The target is a STAS/SEC14 domain-containing protein from Oceanospirillaceae.

Target sequence: MLHILPETAGDIIVLQATGTLTSEDYQETFIPLIEEKTAAHQKVRCLIYLDPDFKGWQAGAMWEDAKLGTRHGNDFIRLAVVGGGNWLDWAVKISAAFITGEAKHFSESQFLQALHWIDEA

Starting minibinder: MFEFVIPGLPRASQEELRRALEAGLSEVELARIFIRLWRREFPEFGDEFFDTAGRRVDAKERRLAQ

Here is the predicted structure of the unmutated complex.
Amino acid sequence: MLHILPETAGDIIVLQATGTLTSEDYQETFIPLIEEKTAAHQKVRCLIYLDPDFKGWQAGAMWEDAKLGTRHGNDFIRLAVVGGGNWLDWAVKISAAFITGEAKHFSESQFLQALHWIDEA
Amino acid sequence: MFEFVIPGLPRASQEELRRALEAGLSEVELARIFIRLWRREFPEFGDEFFDTAGRRVDAKERRLAQ
Repeated sequence: MLHILPETAGDIIVLQATGTLTSEDYQETFIPLIEEKTAAHQKVRCLIYLDPDFKGWQAGAMWEDAKLGTRHGNDFIRLAVVGGGNWLDWAVKISAAFITGEAKHFSESQFLQALHWIDEA
Repeated sequence: MFEFVIPGLPRASQEELRRALEAGLSEVELARIFIRLWRREFPEFGDEFFDTAGRRVDAKERRLAQ
């Protein structure tokens, strides 16, 4: 599931991912929010916090994430991914190549550092 | 420890990405490998989709060179 966190404001999007991400999470939550923010601000700064119980992506959600990156990659100033273990170092490195801005992976304990980094842009 | 799994991508393809990461390839080189593997396994997304992904990676490479 994707949960919109209260730090979401202006061109900043802050999401919490729990359990398994589904196609519906992207179609009903992430994509509409990105489209709303880009309509108002042209570009976005995004933080995704992976909860300790995060299990990964359903296959449909991976396709939605890939389509989102290909379609909206010019719209991201910064993308921070928090938590999820060492696996995400390379996943975030790949994701950085598809966006015009920067992408960084932060450990679970670095949520506030990630939020400050997003805000600095 | 739960490993990151890319559903629908064969283990051999996931292993190729792992080896490229361990070899110290750049984010651009990793993304090109990912696009090649993705196009091979899921051609139904069409050439325009994969060409757009490739153009984003090319643009990123030019920015990093500046």

Nothing here is measured: every structure and every effect on binding is a computed prediction.

## Step 1: F4A

Binder F4, in helix 1, rests against target W57. Is predicted binding lower or higher after F4A?

Neither; it is essentially the same, and the starting design remains the current lead. A4 has no lasting contact and binder I6 leaves target W90, so the ring seems to contribute little in this pose.

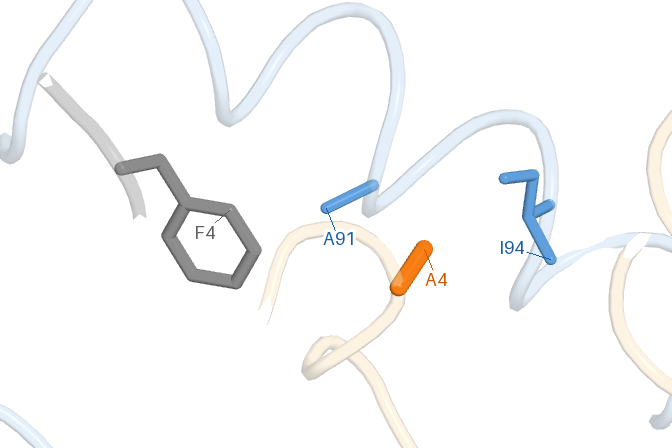
F4A near target A91 and I94, with the old binder overlaid on the new pose, the old side chain gray, the new one orange and target residues blue. In every panel, a dashed line is a polar contact in that particular model; only those that persist from model to model count as bonds in the text.

## Step 2: S26R and F34G

Binder loop residue S26 grazes target K93, while F34 in helix 3 lies against target I94 and F98. Does the S26R/F34G variant retain less predicted affinity than the current lead?

Yes, far less, and it is dropped. It cannot be placed reliably on the target. Glycine removes a hydrophobic ring and may destabilize the helix, but neither change is tested alone.

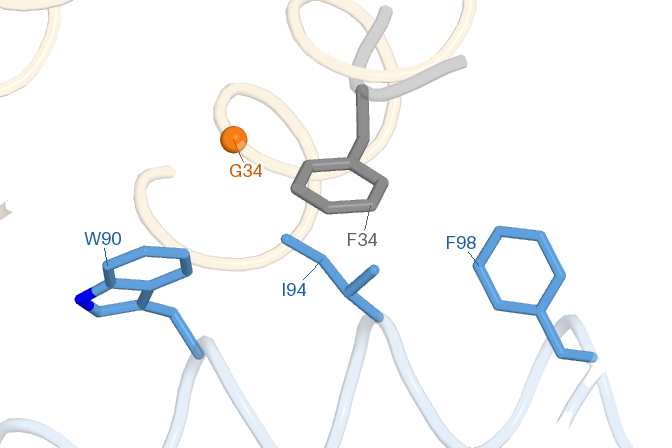
F34G near target W90, I94 and F98, with the variant overlaid on the earlier pose.

## Step 3: E3L

Binder E3, in helix 1, has no consistent partner on the target. How would you describe the predicted impact of E3L on binding?

Positive, and the variant becomes the current lead. The pose shifts: L3 meets target V81 and V92, and its backbone hydrogen-bonds to target D65. Binder M1 gains target D65 and L68, while binder P7 leaves target A59 and M62, and binder W38 leaves target W63. Leucine probably suits a nonpolar patch where burying a charge would be costly.

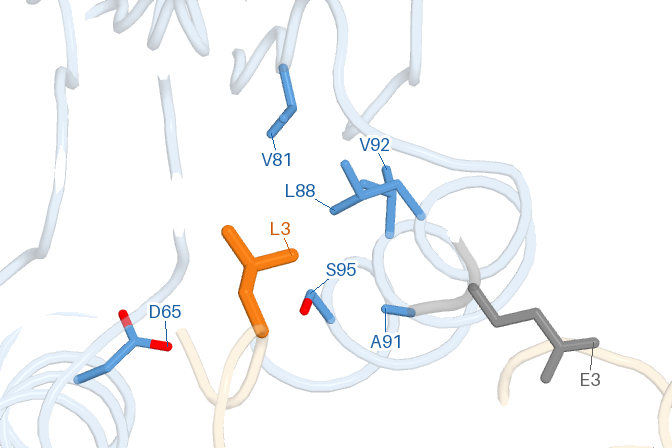
E3L near target D65, V81 and V92, with the old binder overlaid on the new pose.

## Step 4: F4A

In the shifted pose, binder F4 sits among target L21, F54, W57, D65 and W87. Is the modelled effect of F4A on affinity enhancing, neutral or detrimental?

Strongly enhancing, so the change is kept. A4 fits against target W57, M62 and D65, preserving the backbone hydrogen bond to D65. Binder M1, L3 and I6 gain target I99, W57 and W87, respectively. A methyl group probably lets this segment settle better than a ring does. Compared with step 1, the lesson is that a change's effect depends on its surroundings.

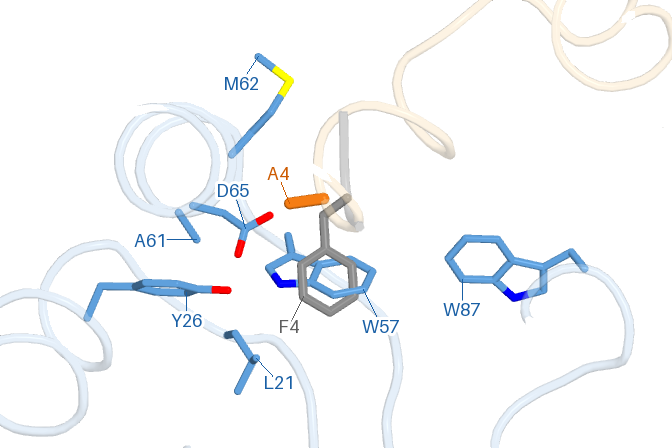
F4A amid target L21, W57, M62, D65 and W87.

## Step 5: R56Q

Binder R56, in helix 4, touches target G73 and F98 and hydrogen-bonds to target N74 and the T70 backbone. What is your verdict on R56Q: tighter, looser or the same predicted binding?

Tighter, and it carries forward. Q56 stays against target F98 and hydrogen-bonds to the backbones of target G69 and F98. The shorter, neutral amide may match these backbone groups better.

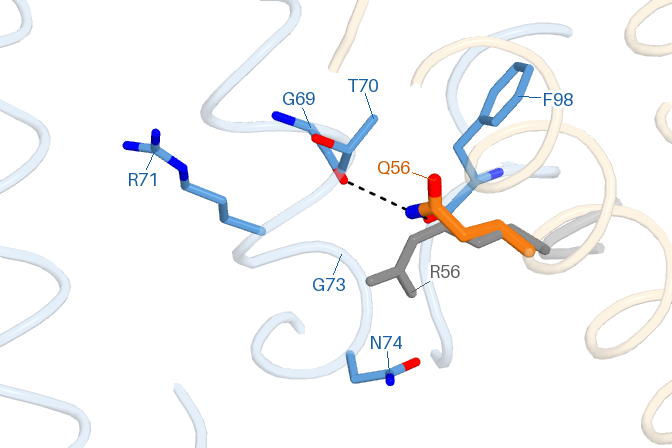
R56Q beside target G69, T70, N74 and F98.

## Step 6: A4F

Binder A4 touches target W57, M62 and D65. Is A4F expected to leave the target bound more firmly than the current lead does?

No, far less firmly, so alanine stays. The ring reaches target L21, Y26, F54 and W87, but binder L3 loses target W57 and L88, and binder I6 loses target W87. Its bulk seems to displace its neighbors, mirroring step 4.

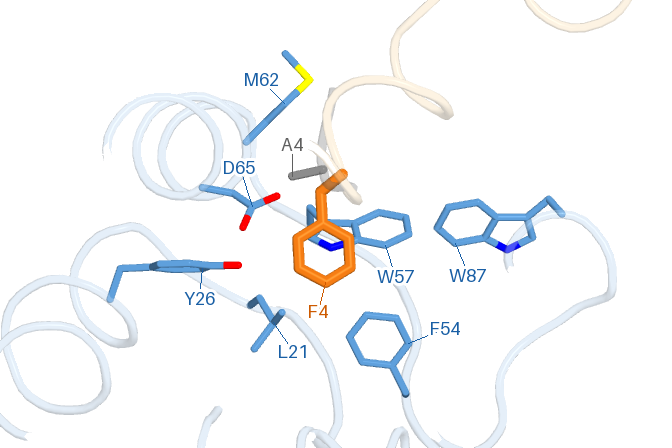
A4F amid target L21, Y26, F54, W57 and W87.

## Step 7: F49H

Binder F49, in helix 4, covers target A66, K67 and T70. Is computed binding lower or higher after F49H?

Neither, and the current lead stands. H49 keeps target K67 and hydrogen-bonds to T70, perhaps offsetting the lost contact with A66.

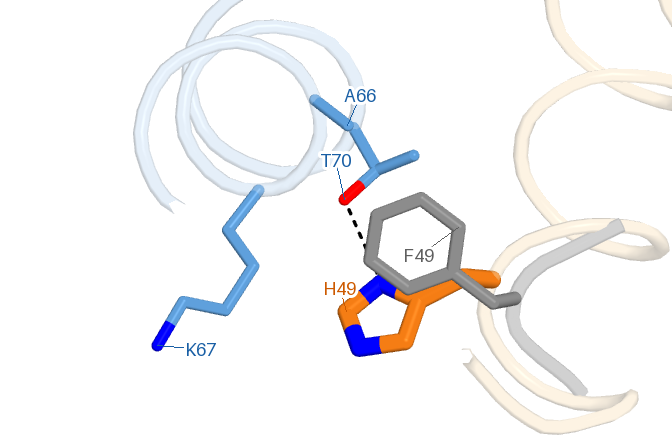
F49H beside target A66, K67 and T70.

## Step 8: F2H and F49I

Binder F2, just before helix 1, contacts target A66, G69, T70 and F98, with its backbone bonded to D65. Binder F49 covers target A66, K67 and T70. Does the F2H/F49I variant retain less predicted affinity than the current lead?

No, about the same, and neither change is kept. H2 holds target A66, G69 and F98, while I49 only brushes target K67 and T70. Histidine's ring may partly stand in for phenylalanine's.

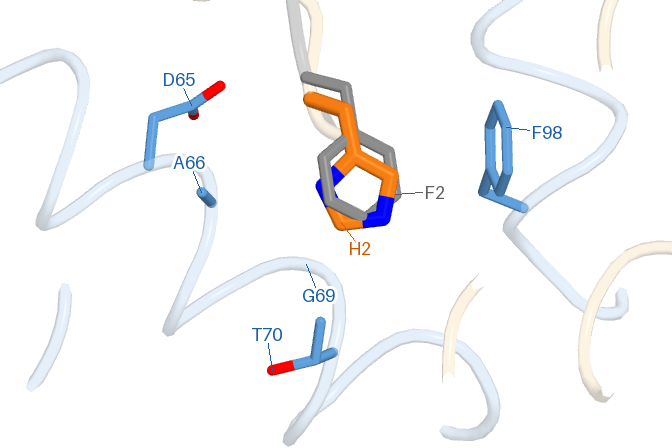
F2H near target D65, A66, G69, T70 and F98.

## Step 9: F49Y

Binder F49 still lies on target A66, K67 and T70. How would you describe the expected impact of F49Y on binding?

Negligible, most likely, so the current lead is unchanged. Y49 touches target K67 and T70, and its hydroxyl appears to add nothing useful.

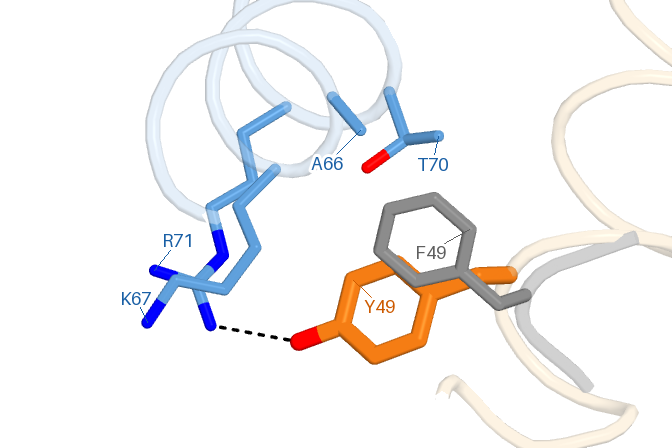
F49Y beside target A66, K67, T70 and R71.

## Step 10: S26D and F49V

Binder S26 skims target K93, and binder F49 meets target A66, K67 and T70. Is the computed effect of S26D with F49V on affinity enhancing, neutral or detrimental?

Neutral, and the pair is set aside. D26 forms no lasting salt bridge to target K93, and V49 scarcely reaches target T70. The ring at binder position 49 looks dispensable.

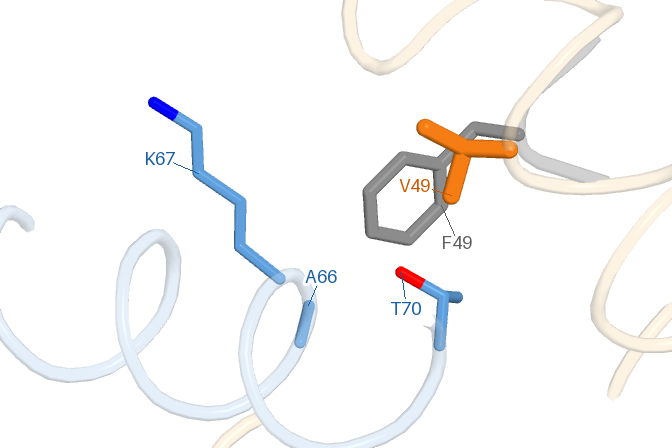
F49V near target A66, K67 and T70.

## Step 11: P7A and F49M

Binder P7, in helix 1, touches target W57 and W87, while binder F49 rests on target A66, K67 and T70. What is your verdict on P7A with F49M: tighter, looser or the same predicted binding?

Tighter, and both changes join the current lead. A7 keeps proline's partners, while M49 trades target T70 for W63. Alanine may steady the helix, and flexible methionine may follow the target's surface better, but their contributions cannot be separated.

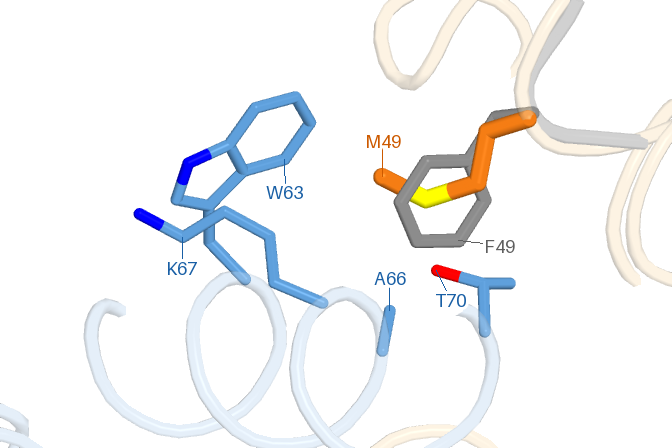
F49M beside target W63, A66, K67 and T70.

## Step 12: A4Y and F45L

Binder A4 sits against target W57, M62 and D65, and binder loop residue F45 against target M62, W63 and A66. Are A4Y and F45L together expected to hold the target more firmly?

No, far less firmly, and both are dropped. Y4 extends to target Q58, A59 and A61, hydrogen-bonding to the A59 backbone, while L45 keeps only target W63. Crowding at position 4 would agree with step 6, though losing the F45 ring may also matter.

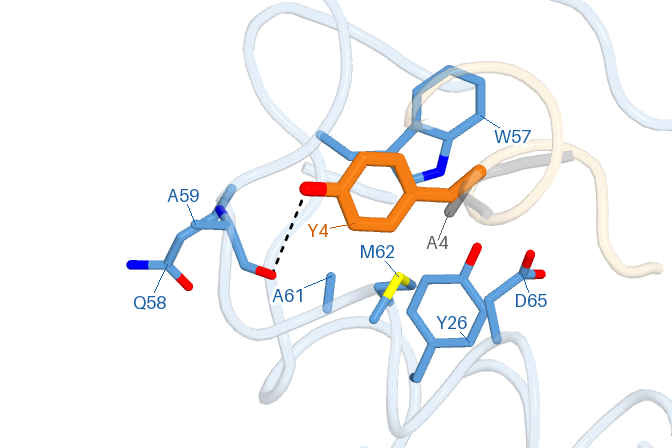
A4Y amid target W57, Q58, A59, M62 and D65.

## Step 13: L3I and A53L

The side chain of binder L3 now contacts target W57, L88 and A91, and binder A53, in helix 4, touches target F98. Is predicted binding lower or higher after L3I with A53L?

Lower, so the current lead stays. I3 exchanges target A91 for W87, L53 remains on target F98, and binder F2, A4 and M49 lose target T70, M62 and A66, respectively. Either isoleucine's branching near the backbone or the added bulk at position 53 could disturb the fit.

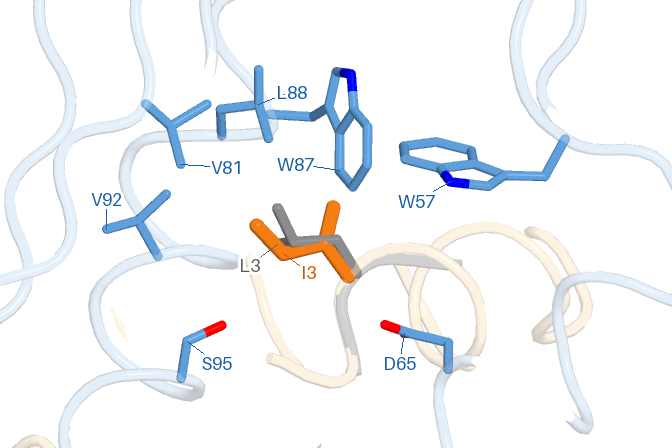
L3I near target W57, D65, W87 and L88.

## Step 14: L25I

Binder L25, in a loop, makes only glancing contact with target K93. Does L25I retain less modelled affinity than the current lead?

No, about the same, and it is not adopted. I25 has no lasting target contact, suggesting a peripheral position.

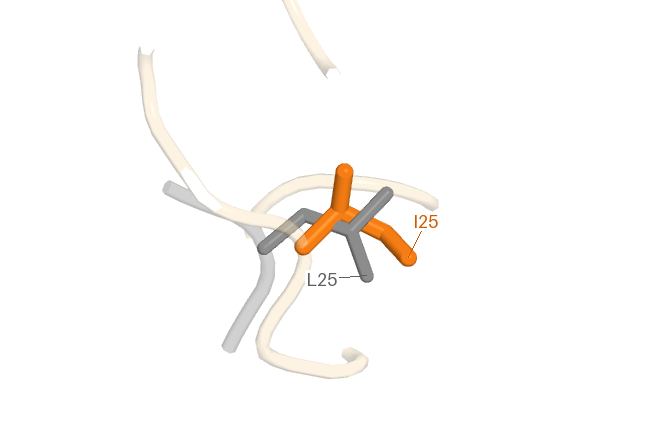
L25I, with no target residue near enough to draw.

## Step 15: A31Q

Binder A31, in helix 3, lies against target F98. How would you describe the predicted impact of A31Q on binding?

Strongly negative, so alanine remains. Q31 keeps target F98 and hydrogen-bonds to the target's A97 backbone, but binder E27 and L30 lose target K93, and E27 also loses target A96. A long polar side chain probably fits this close hydrophobic contact poorly.

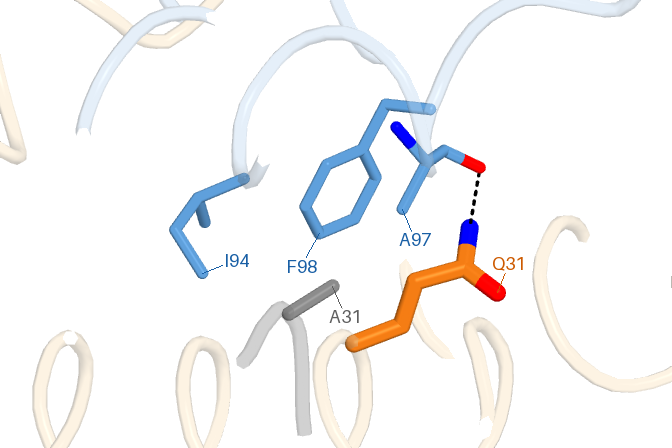
A31Q beside target I94, A97 and F98.

## Step 16: F2N and A4K

Binder F2 lies across target A66, G69, T70 and F98, and binder A4 meets target W57, M62 and D65. Is the computed effect of F2N with A4K on affinity enhancing, neutral or detrimental?

Severely detrimental, and neither is kept. N2 retains only its backbone bond to target D65. K4 keeps alanine's partners without forming a salt bridge, and binder M1 loses target G69, F76 and I99. The missing ring, the bulky charged lysine or both may be responsible.

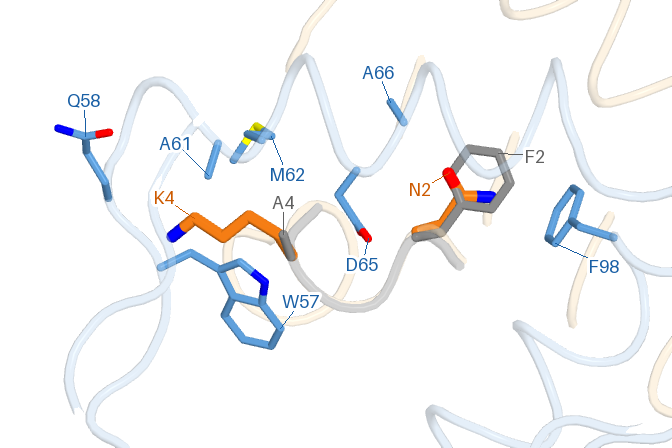
A4K and F2N near target W57, M62, D65, A66 and F98.

## What the predictions favor

The best design comes from step 11 and carries E3L, F4A, P7A, F49M and R56Q. Its predicted binding is far better than the start's, and its interface is modelled with confidence.

Final sequence: MFLAVIAGLPRASQEELRRALEAGLSEVELARIFIRLWRREFPEFGDEMFDTAGRQVDAKERRLAQ

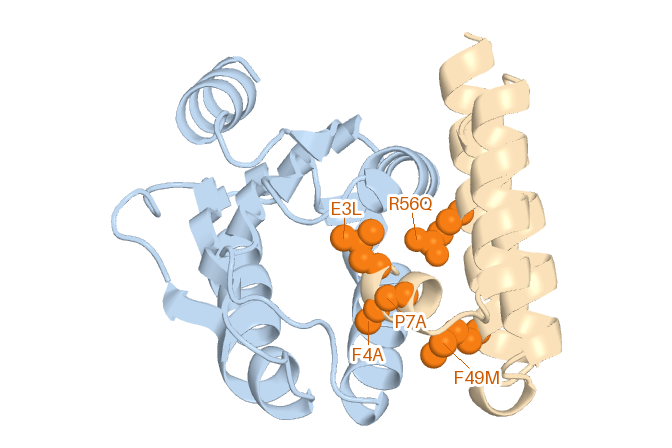
The final complex, with the target pale blue, the binder pale orange and side chains that differ from the start as orange spheres.

The predictions favor a hydrophobic binder N-terminus: M1 against target L68, F76 and I99, a ring at position 2, leucine at 3 and a small alanine at 4, with backbone hydrogen bonds to target D65. Nonpolar binder I6, L17 and L21 cover target W90, while binder A31, F34, I35, A53 and V57 surround target F98.

At the polar edge, they favor glutamine over arginine at binder position 56, which joins binder K60 in hydrogen-bonding to the target's backbone. Binder A7 and M49 are favored as a pair, although position 49 tolerates varied side chains.

They disfavor bulk at binder position 4 once L3 is present, and glutamine at 31, even where the larger residue adds contacts. Removing the rings of binder F2, F34 or F45 also looks risky, as does L3I with A53L, though that evidence comes only from paired changes.